# A nanobody on the helical face of YazB

The starting design is a 117-residue nanobody modelled against YazB, a helix-turn-helix transcriptional regulator from Bacillales. All structures and binding effects here are computed estimates, which only experiments could confirm.

Target sequence, possibly one domain of the protein: MEKFDLAPRIRAFRKLKGYTQTELAEKMGVSVSIIGAIERGTRHADAKTLNRIAEVLGLDPDEIGTPGSARKEWNS

Starting nanobody: QVQLAESGGGLVQPGGSLRLSCSASGGFSSLLLVGWYRQAPGKQRELVASILLISGSKTNYADSVKGRFTISRDNVEKRVYLEMNNLKPEDTAVYYCNALTDRGSYWGQGTQVTVSS

Computed backbone of the complex, before any changes:
């Protein structure tokens, strides 16, 4: 999976839970600018950061770090 | 140009049911997430239900609608539905579809749902 695919996936997972970027940042203890940059793809999210995002969003770390495929469902 | 179309709103008695439909078309290659939001007069727009369209079909619901509303997808017709059962007067609002695509986030025009005896 390319870096571009990871950024929009993080945004989708956040929006699925109904959190704003500010709310996610607060729950993670980081600045909102960091969340914004990660979601735009201008900042790399290392494994520690991805695990923390998954924890806050109630997701398995594999769900965030593993490429998703829409080919069989909607986006194929 | 991404376009969203909502339908299915209307007037219904308390305890009744409605099914809203949302479709997205235009210049995008991936539809990532669809959410239904609602806004009652004088209130802020709130998330009602959302469905992830990548990596399986995870869903989320506001506590106020859990057990009464169901969000679902139809991959053949490329539509997302909000099935609303046991409707209450407090469900009265304009309901909006929001689509997150690879090209950005887009809103529909809204469809009025009115629950009144």
């Amino acid at each position: 999976m390319e870096k571009f695919d990871l950024a929009p996936r993080i945004r989708a997972f956040r929006k699925l839970k109904g959190y704003t970027q500010t709310e996610l940042a607060e729950k993670m203890g980081v600045s909102v600018s960091i969340i914004g940059a990660i979601e735009r793809g201008t900042r790399h999210a290392d494994a520690k950061t991805l695990n923390r995002i998954a924890e806050v969003l109630g997701l398995d770390p594999d769900e965030i770090g593993t490429p998703g495929s829409a080919r069989k469902e909607w986006n194929s | 140009q991404v376009q969203l179309a909502e339908s299915g709103g209307g007037l219904v008695q308390p305890g009744g049911s409605l099914r809203l439909s949302c479709s997205a078309s235009g210049g995008f290659s991936s539809l990532l997430l669809v959410g239904w939001y609602r806004q009652a007069p004088g209130k802020q727009r709130e998330l009602v239900a959302s469905i992830l369209l990548i990596s399986g079909s995870k869903t989320n619901y506001a506590d106020s609608v859990k057990g009464r509303f169901t969000i679902s997808r139809d991959n053949v017709e490329k539509r997302v539905y909000l099935e609303m059962n046991n409707l209450k007067p407090e469900d009265t609002a304009v309901y909006y579809c929001n689509a997150l695509t690879d090209r950005g986030s887009y809103w529909g025009q809204g469809t009025q749902v009115t629950v009144s005896s």

Numbering runs sequentially along each chain and follows no antibody scheme. The nanobody's Leu32 and Leu33 in CDR1, Leu52 and Ile54 in CDR2, and Leu100 in CDR3 lie against a helical stretch of the target from Pro8 to Leu16. Its Ser50 and Asn60 hydrogen-bond to the backbone of target Leu16, and its Lys58 pairs with target Glu63. Another cluster, including nanobody Leu31, Leu53 and Lys78, gathers around Trp74 near the target's C-terminus.

Each mutant carries one or more swaps in the nanobody and is compared with the incumbent, the best design so far.

## The helix and its basic edge

The first mutant combines Ile54Phe and Ser105Asp. Ile54 rests on the target's Arg9, while Ser105, in CDR3, just grazes its Lys15. The pair is predicted to stabilize the complex and becomes the incumbent. Phe54 spreads across target Arg9, Ala12 and Phe13, and Asp105 forms salt bridges with Arg11 and Lys15, although nanobody Arg73 loses its bridge to target Glu73. Broader packing and complementary charge could both contribute.

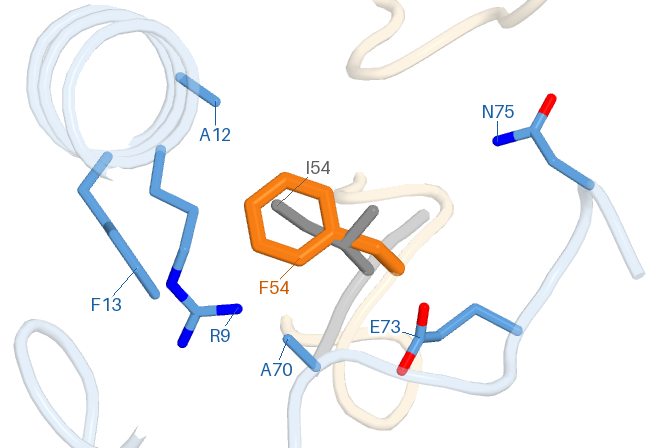
Ile54Phe near target Arg9, Ala12 and Phe13, with the old side chain gray, the new one orange and target residues blue. Here and below, any dashes link polar atoms that lie close in one sampled model; the text follows the consensus of the predictions, so the two can differ.

Next come Leu100Gln and Asp105Tyr. Leu100 lies against the target's Arg11, Ala12 and Lys15, and Asp105 holds the salt bridges just described. Predicted binding is much weaker, and the model cannot place the mutant with confidence. Giving up a hydrophobic contact and a charge pairing together may leave CDR3 with too little grip.

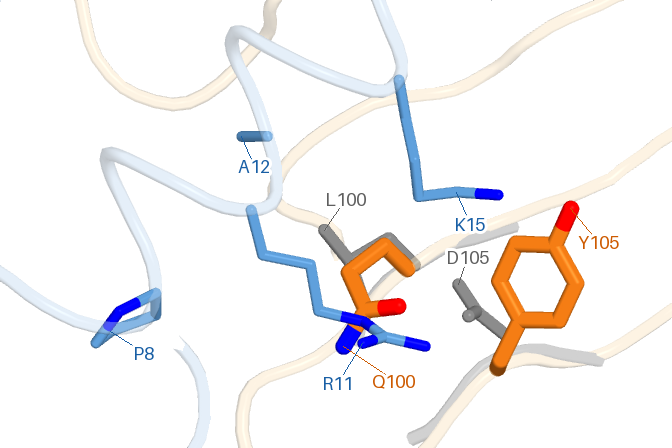
Leu100Gln and Asp105Tyr, laid onto the earlier design's pose, with target Pro8, Arg11, Ala12 and Lys15.

Leu53Phe, Phe54Asn and Lys58Gly all alter CDR2. The original side chains touch target Trp74, the Arg9–Ala12–Phe13 patch, and Leu16, Leu59 and Glu63, respectively. This mutant is inferior by the score. The pose shifts, neither Phe53 nor Asn54 finds a lasting contact, and Gly58 only brushes target Leu16. The loop has probably surrendered too much packing at once.

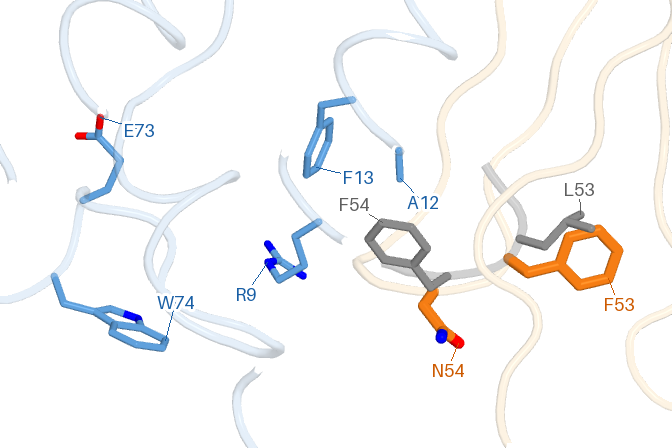
Phe54Asn and Leu53Phe with target Arg9, Ala12, Phe13, Glu73 and Trp74.

## The rim of the interface

Ser30Asn, Ser55Gly and Asp102Glu change one residue in each CDR. Ser30 sits against the target's Asn75, while neither Ser55 nor Asp102 has a consistent contact in the incumbent. Together the swaps are predicted to boost binding, and all three are carried forward. Asn30 skims target Asn75, Gly55 skims Ala70 and Arg71, and Glu102 reaches Pro8, though it also approaches the like-charged Asp5. Added reach in CDR3 or backbone freedom in CDR2 might be responsible.

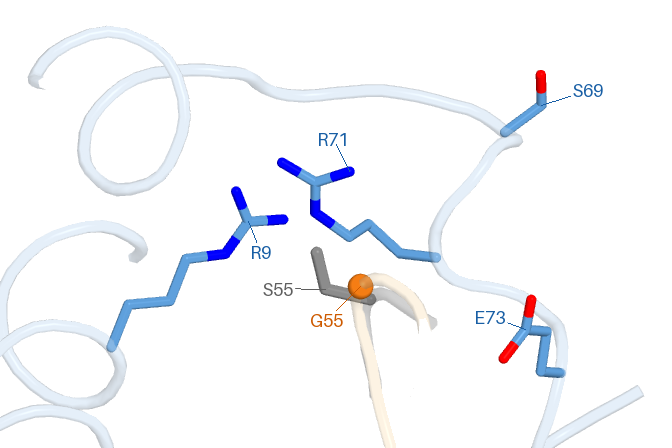
Ser55Gly with target Arg9, Ser69, Arg71 and Glu73.

Gly55Val puts a branched side chain where glycine makes only glancing contact with target Ala70 and Arg71. The swap is predicted to destabilize the complex. Val55 does gain packing against target Phe13, so the contacts do not explain the result. Perhaps the loop prefers a backbone shape that glycine adopts more easily.

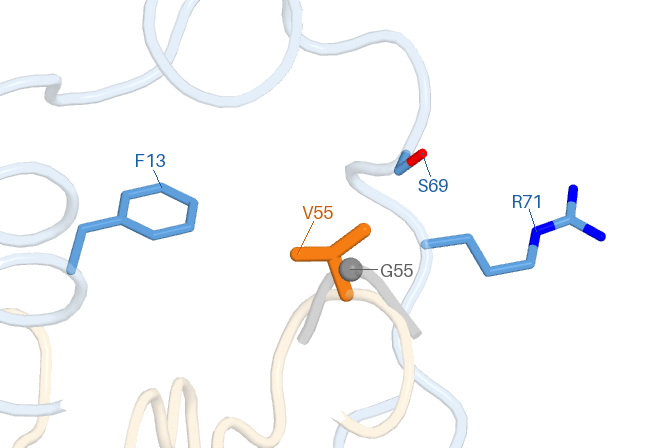
Gly55Val with target Phe13, Ser69 and Arg71.

## Around the target's Ala12 and Phe13

Leu32Ile and Phe54Ile replace the residues covering target Pro8 and the Arg9–Ala12–Phe13 patch. Predicted binding is weaker. Ile32 makes only light contact with target Pro8 and Ala12, Ile54 leaves the patch and grazes Ala70, and nanobody Leu52 slips off Ala12. Hydrophobicity alone seems insufficient, since isoleucine branches close to the backbone and may not reach the same surfaces.

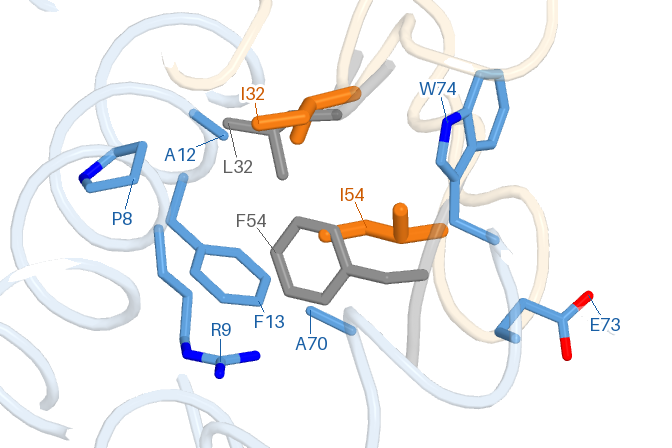
Phe54Ile and Leu32Ile with target Pro8, Arg9, Ala12, Phe13 and Ala70.

Another mutant brings together Phe54Gln, Gly55Leu and Asp105Val. Phe54 covers its helical patch, Gly55 is at the rim, and Asp105 pairs with target Lys15. The combination is predicted to diminish binding. Gln54 moves to target Phe4 and Leu55 takes over Arg9 and Phe13, while Val105 hardly reaches Lys15. The substitute packing apparently cannot make up for losing the ring, the glycine and the salt bridge together.

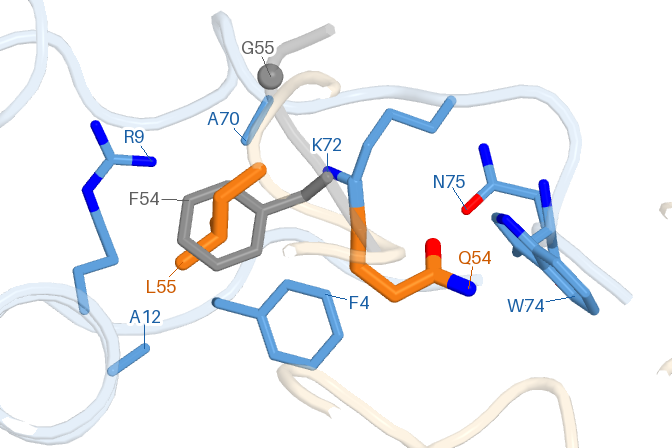
Phe54Gln and Gly55Leu with target Phe4, Arg9, Ala12, Ala70 and Trp74.

Ser50Phe and Leu100Asp change the serine that hydrogen-bonds to the backbone of target Leu16 and the leucine lying across Arg11, Ala12 and Lys15. By the score, this mutant is far inferior. Asp100 makes salt bridges with target Arg11 and Lys15 but no longer covers Ala12, and Phe50 loses the hydrogen bond and most of its contact with Leu16. New charge pairs, it seems, need not repay lost packing and hydrogen bonding, though either swap could dominate.

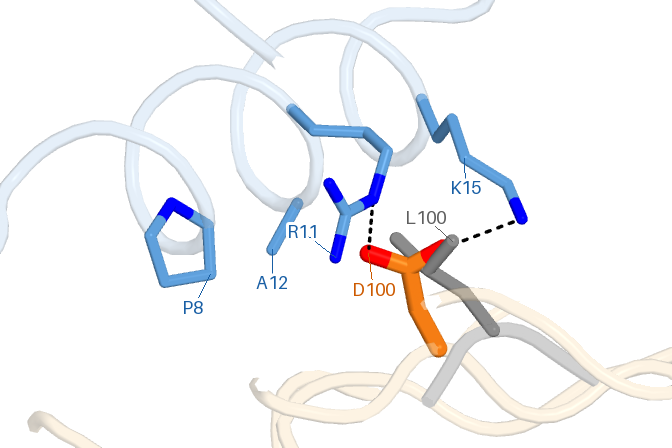
Leu100Asp with target Pro8, Arg11, Ala12 and Lys15.

Ser29Trp enlarges a CDR1 residue that lightly touches target Asn75, and Phe54Met exchanges the ring on Arg9, Ala12 and Phe13 for a flexible chain. The mutant is predicted to destabilize the complex. Trp29 finds no stable partner, and Met54 keeps target Arg9 and Phe13 but misses Ala12. Nanobody Leu52 also loses its packing on Ala12 and Leu16, which suggests a looser fit across the helix.

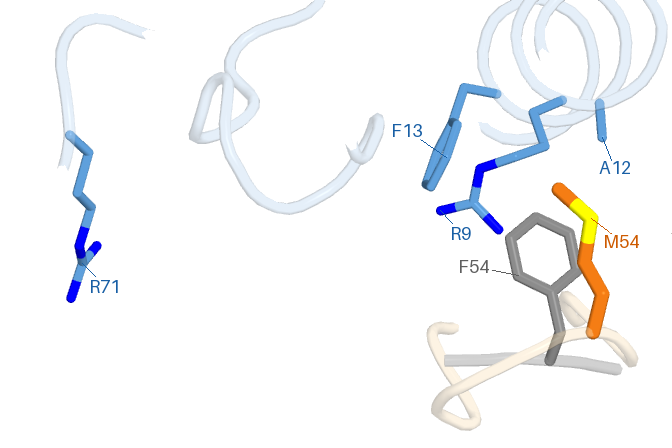
Phe54Met with target Arg9, Ala12, Phe13 and Arg71.

## From the target's Lys15 to Glu63

Leu100Val, on its own, shortens the side chain that meets target Arg11, Ala12 and Lys15. Predicted binding is essentially unchanged, so the incumbent stays. Val100 retains Ala12 and Lys15 while letting go of Arg11. This position appears to tolerate a smaller hydrophobic residue.

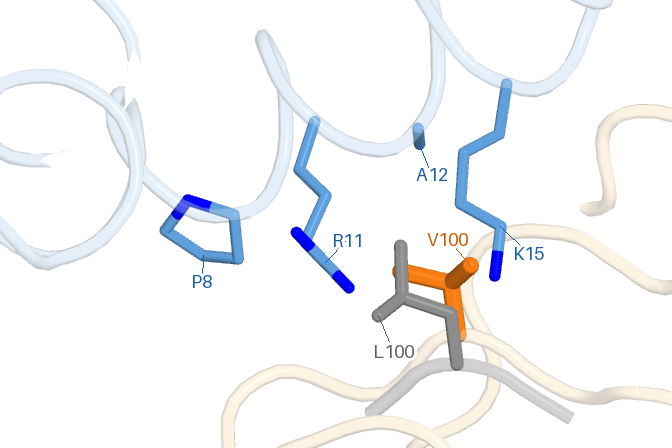
Leu100Val with target Pro8, Arg11, Ala12 and Lys15.

Leu33Val makes the same change in CDR1, where the leucine leans on target Lys15 and Leu16. Predicted binding is stronger, and this mutant becomes the incumbent. The pose shifts and Val33 settles on target Ala12. Nanobody Leu32 gains Phe4 and Ala12, and the backbone of Ser29 hydrogen-bonds to target Lys3. Meanwhile, nanobody Leu31, Leu53 and Lys78 all release target Trp74. The smaller side chain probably lets the nanobody seat better against the helix and the N-terminal loop before it.

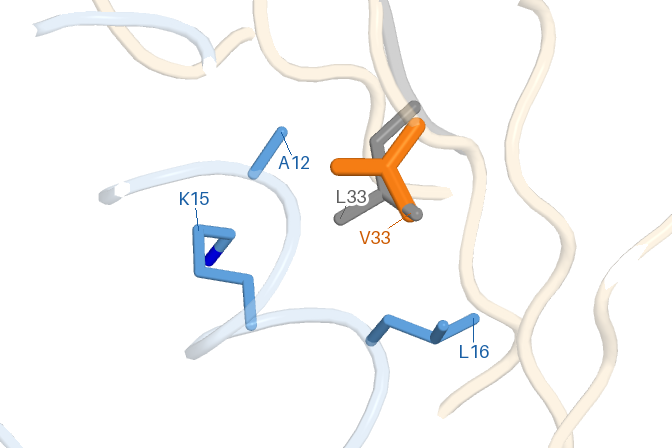
Leu33Val with target Ala12, Lys15 and Leu16.

Lys58Ile removes the charge from a residue that lies along target Leu16 and Leu59 and forms a salt bridge with Glu63. The score is about level, and Lys58 is retained. Ile58 touches only Leu16, so the salt bridge may contribute little overall, as often happens when charges are exposed to water.

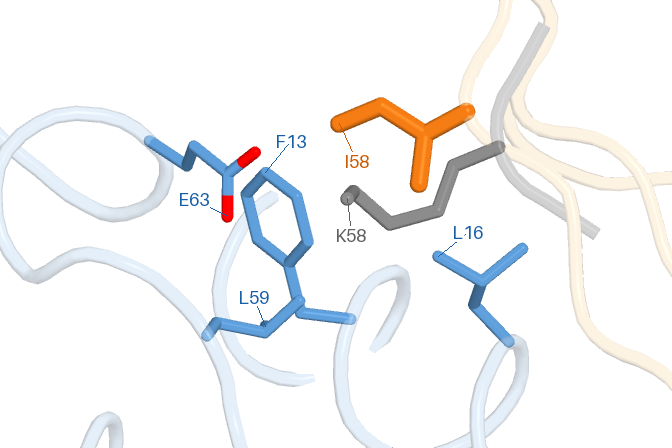
Lys58Ile with target Phe13, Leu16, Leu59 and Glu63.

Leu52Phe and Phe54Arg alter the middle of the interface. Leu52 contacts target Ala12, Phe13 and Leu16, and Phe54 now spans Phe4, Arg9, Ala12 and Phe13. The pair is predicted to diminish binding sharply. The nanobody adopts a different pose, with Phe52 against target Asp60, Asp62 and Glu63 and Arg54 lacking any persistent contact. Extra bulk at 52 or a positive charge near target Arg9 could each disrupt the earlier fit.

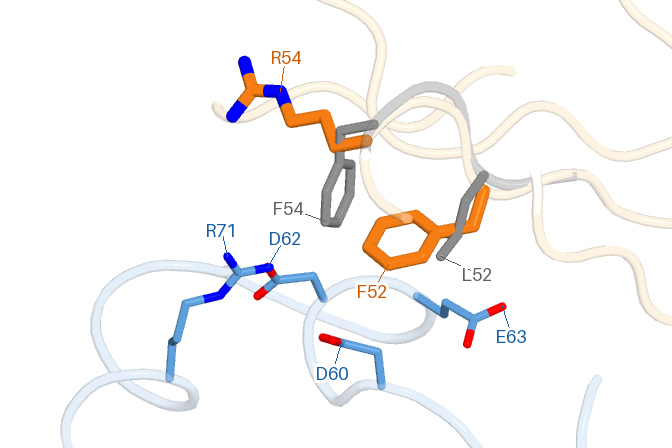
Leu52Phe and Phe54Arg, with the old binder laid onto the new pose, beside target Asp60, Asp62, Glu63 and Arg71.

## The N-terminal loop and the helix beside it

Ser29Asp and Thr101Asp add negative charge to CDR1 and CDR3. Ser29 bonds through its backbone to target Lys3, and Thr101 has no regular partner. The mutant is superior by the score and takes over as incumbent. Asp29 keeps the backbone bond, and Asp101 still makes no steady contact. The gains lie elsewhere: nanobody Leu32 reaches target Arg9, Leu47 meets Gly18, and Glu102 hydrogen-bonds to the backbone of Asp5. Longer-range attraction to this basic face is plausible, but neither aspartate forms a salt bridge.

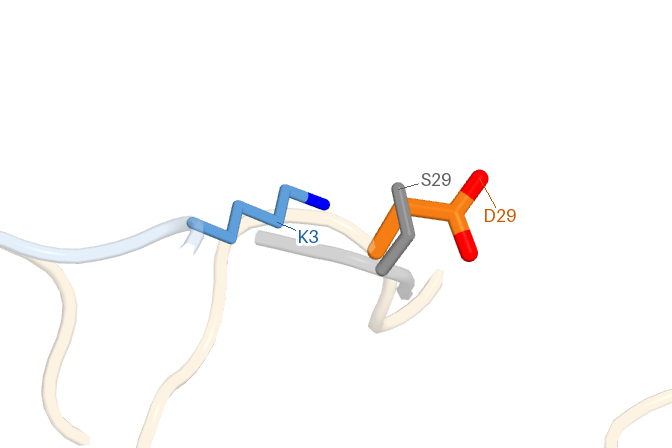
Ser29Asp beside target Lys3.

Leu52Ile rearranges the branching of the side chain on target Ala12, Phe13 and Leu16. Predicted binding holds about steady, and the incumbent remains. Ile52 covers the same residues, although nanobody Glu102 loses its bond to the backbone of target Asp5. Either isomer seems to fill this spot.

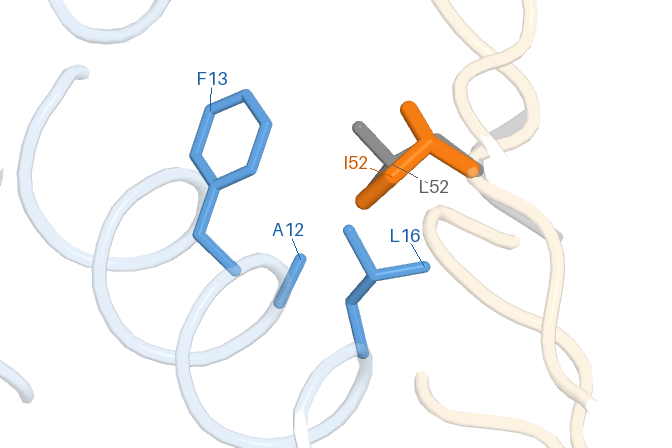
Leu52Ile with target Ala12, Phe13 and Leu16.

Leu32Gly, Ile51Phe and Lys58Tyr arrive together. Leu32 spans target Phe4, Pro8, Arg9 and Ala12, Ile51 brushes Leu16, and Lys58 contacts Leu16, Leu59 and Glu63. They are predicted to destabilize the complex greatly. Gly32 keeps only a faint touch on target Phe4, Phe51 adds no packing, and Tyr58 retains the lysine's neighbours without the salt bridge. Losing the leucine is a likely cause, although the swaps are not separated.

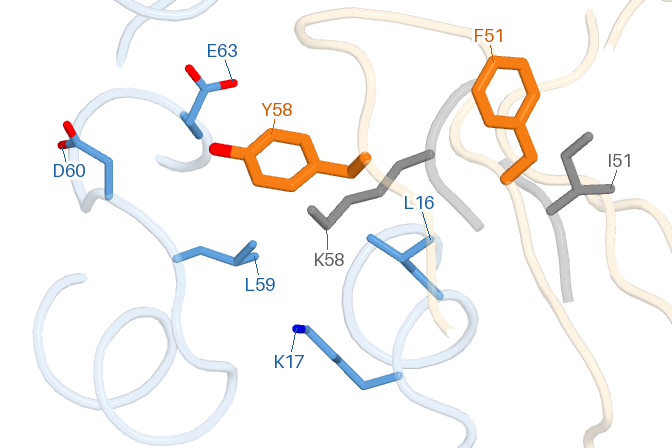
Lys58Tyr and Ile51Phe with target Leu16, Lys17, Leu59, Asp60 and Glu63.

## What the YazB surface asks for

The best design overall carries Ser29Asp, Ser30Asn, Leu33Val, Ile54Phe, Ser55Gly, Thr101Asp, Asp102Glu and Ser105Asp. It is far superior to the start by the score, and its interface is modelled with confidence.

Final nanobody: QVQLAESGGGLVQPGGSLRLSCSASGGFDNLLVVGWYRQAPGKQRELVASILLFGGSKTNYADSVKGRFTISRDNVEKRVYLEMNNLKPEDTAVYYCNALDERGDYWGQGTQVTVSS

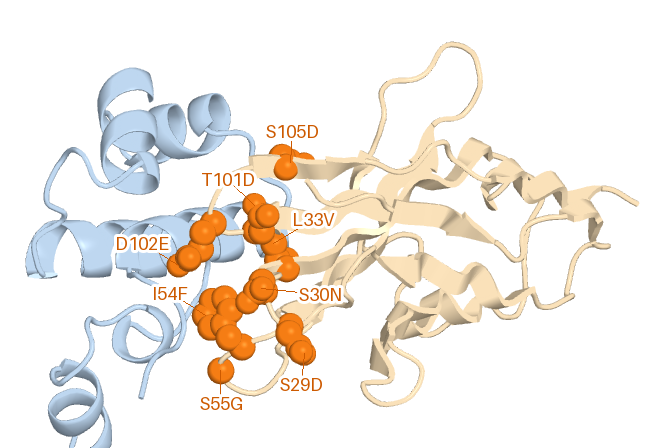
The whole final complex, with the target pale blue, the nanobody pale orange and side chains that differ from the start as orange spheres.

The predictions favor a close hydrophobic fit over the target's Phe4, Pro8, Ala12, Phe13 and Leu16. On the nanobody, that means leucine at 32, the compact valine at 33, leucine or isoleucine at 52, phenylalanine at 54, and leucine or valine at 100. Every mutant that replaces Phe54 has weaker predicted binding, though each also carries other swaps.

Around that core, the favored design keeps Ser50 and Asn60 bonded to the backbone of target Leu16, glycine at 55, and an aspartate at 105 facing target Arg11 and Lys15. Added acidic residues at 29 and 101 are favored as a pair. The salt bridge to target Glu63 and the packing on Trp74 both look dispensable.

The predictions argue against valine at 55, and against combinations that strip the side chain from 32, put polar or charged residues at 54 or 100, or crowd 50 or 52 with a ring. They favor keeping the helix snugly covered, with complementary charge at its edge.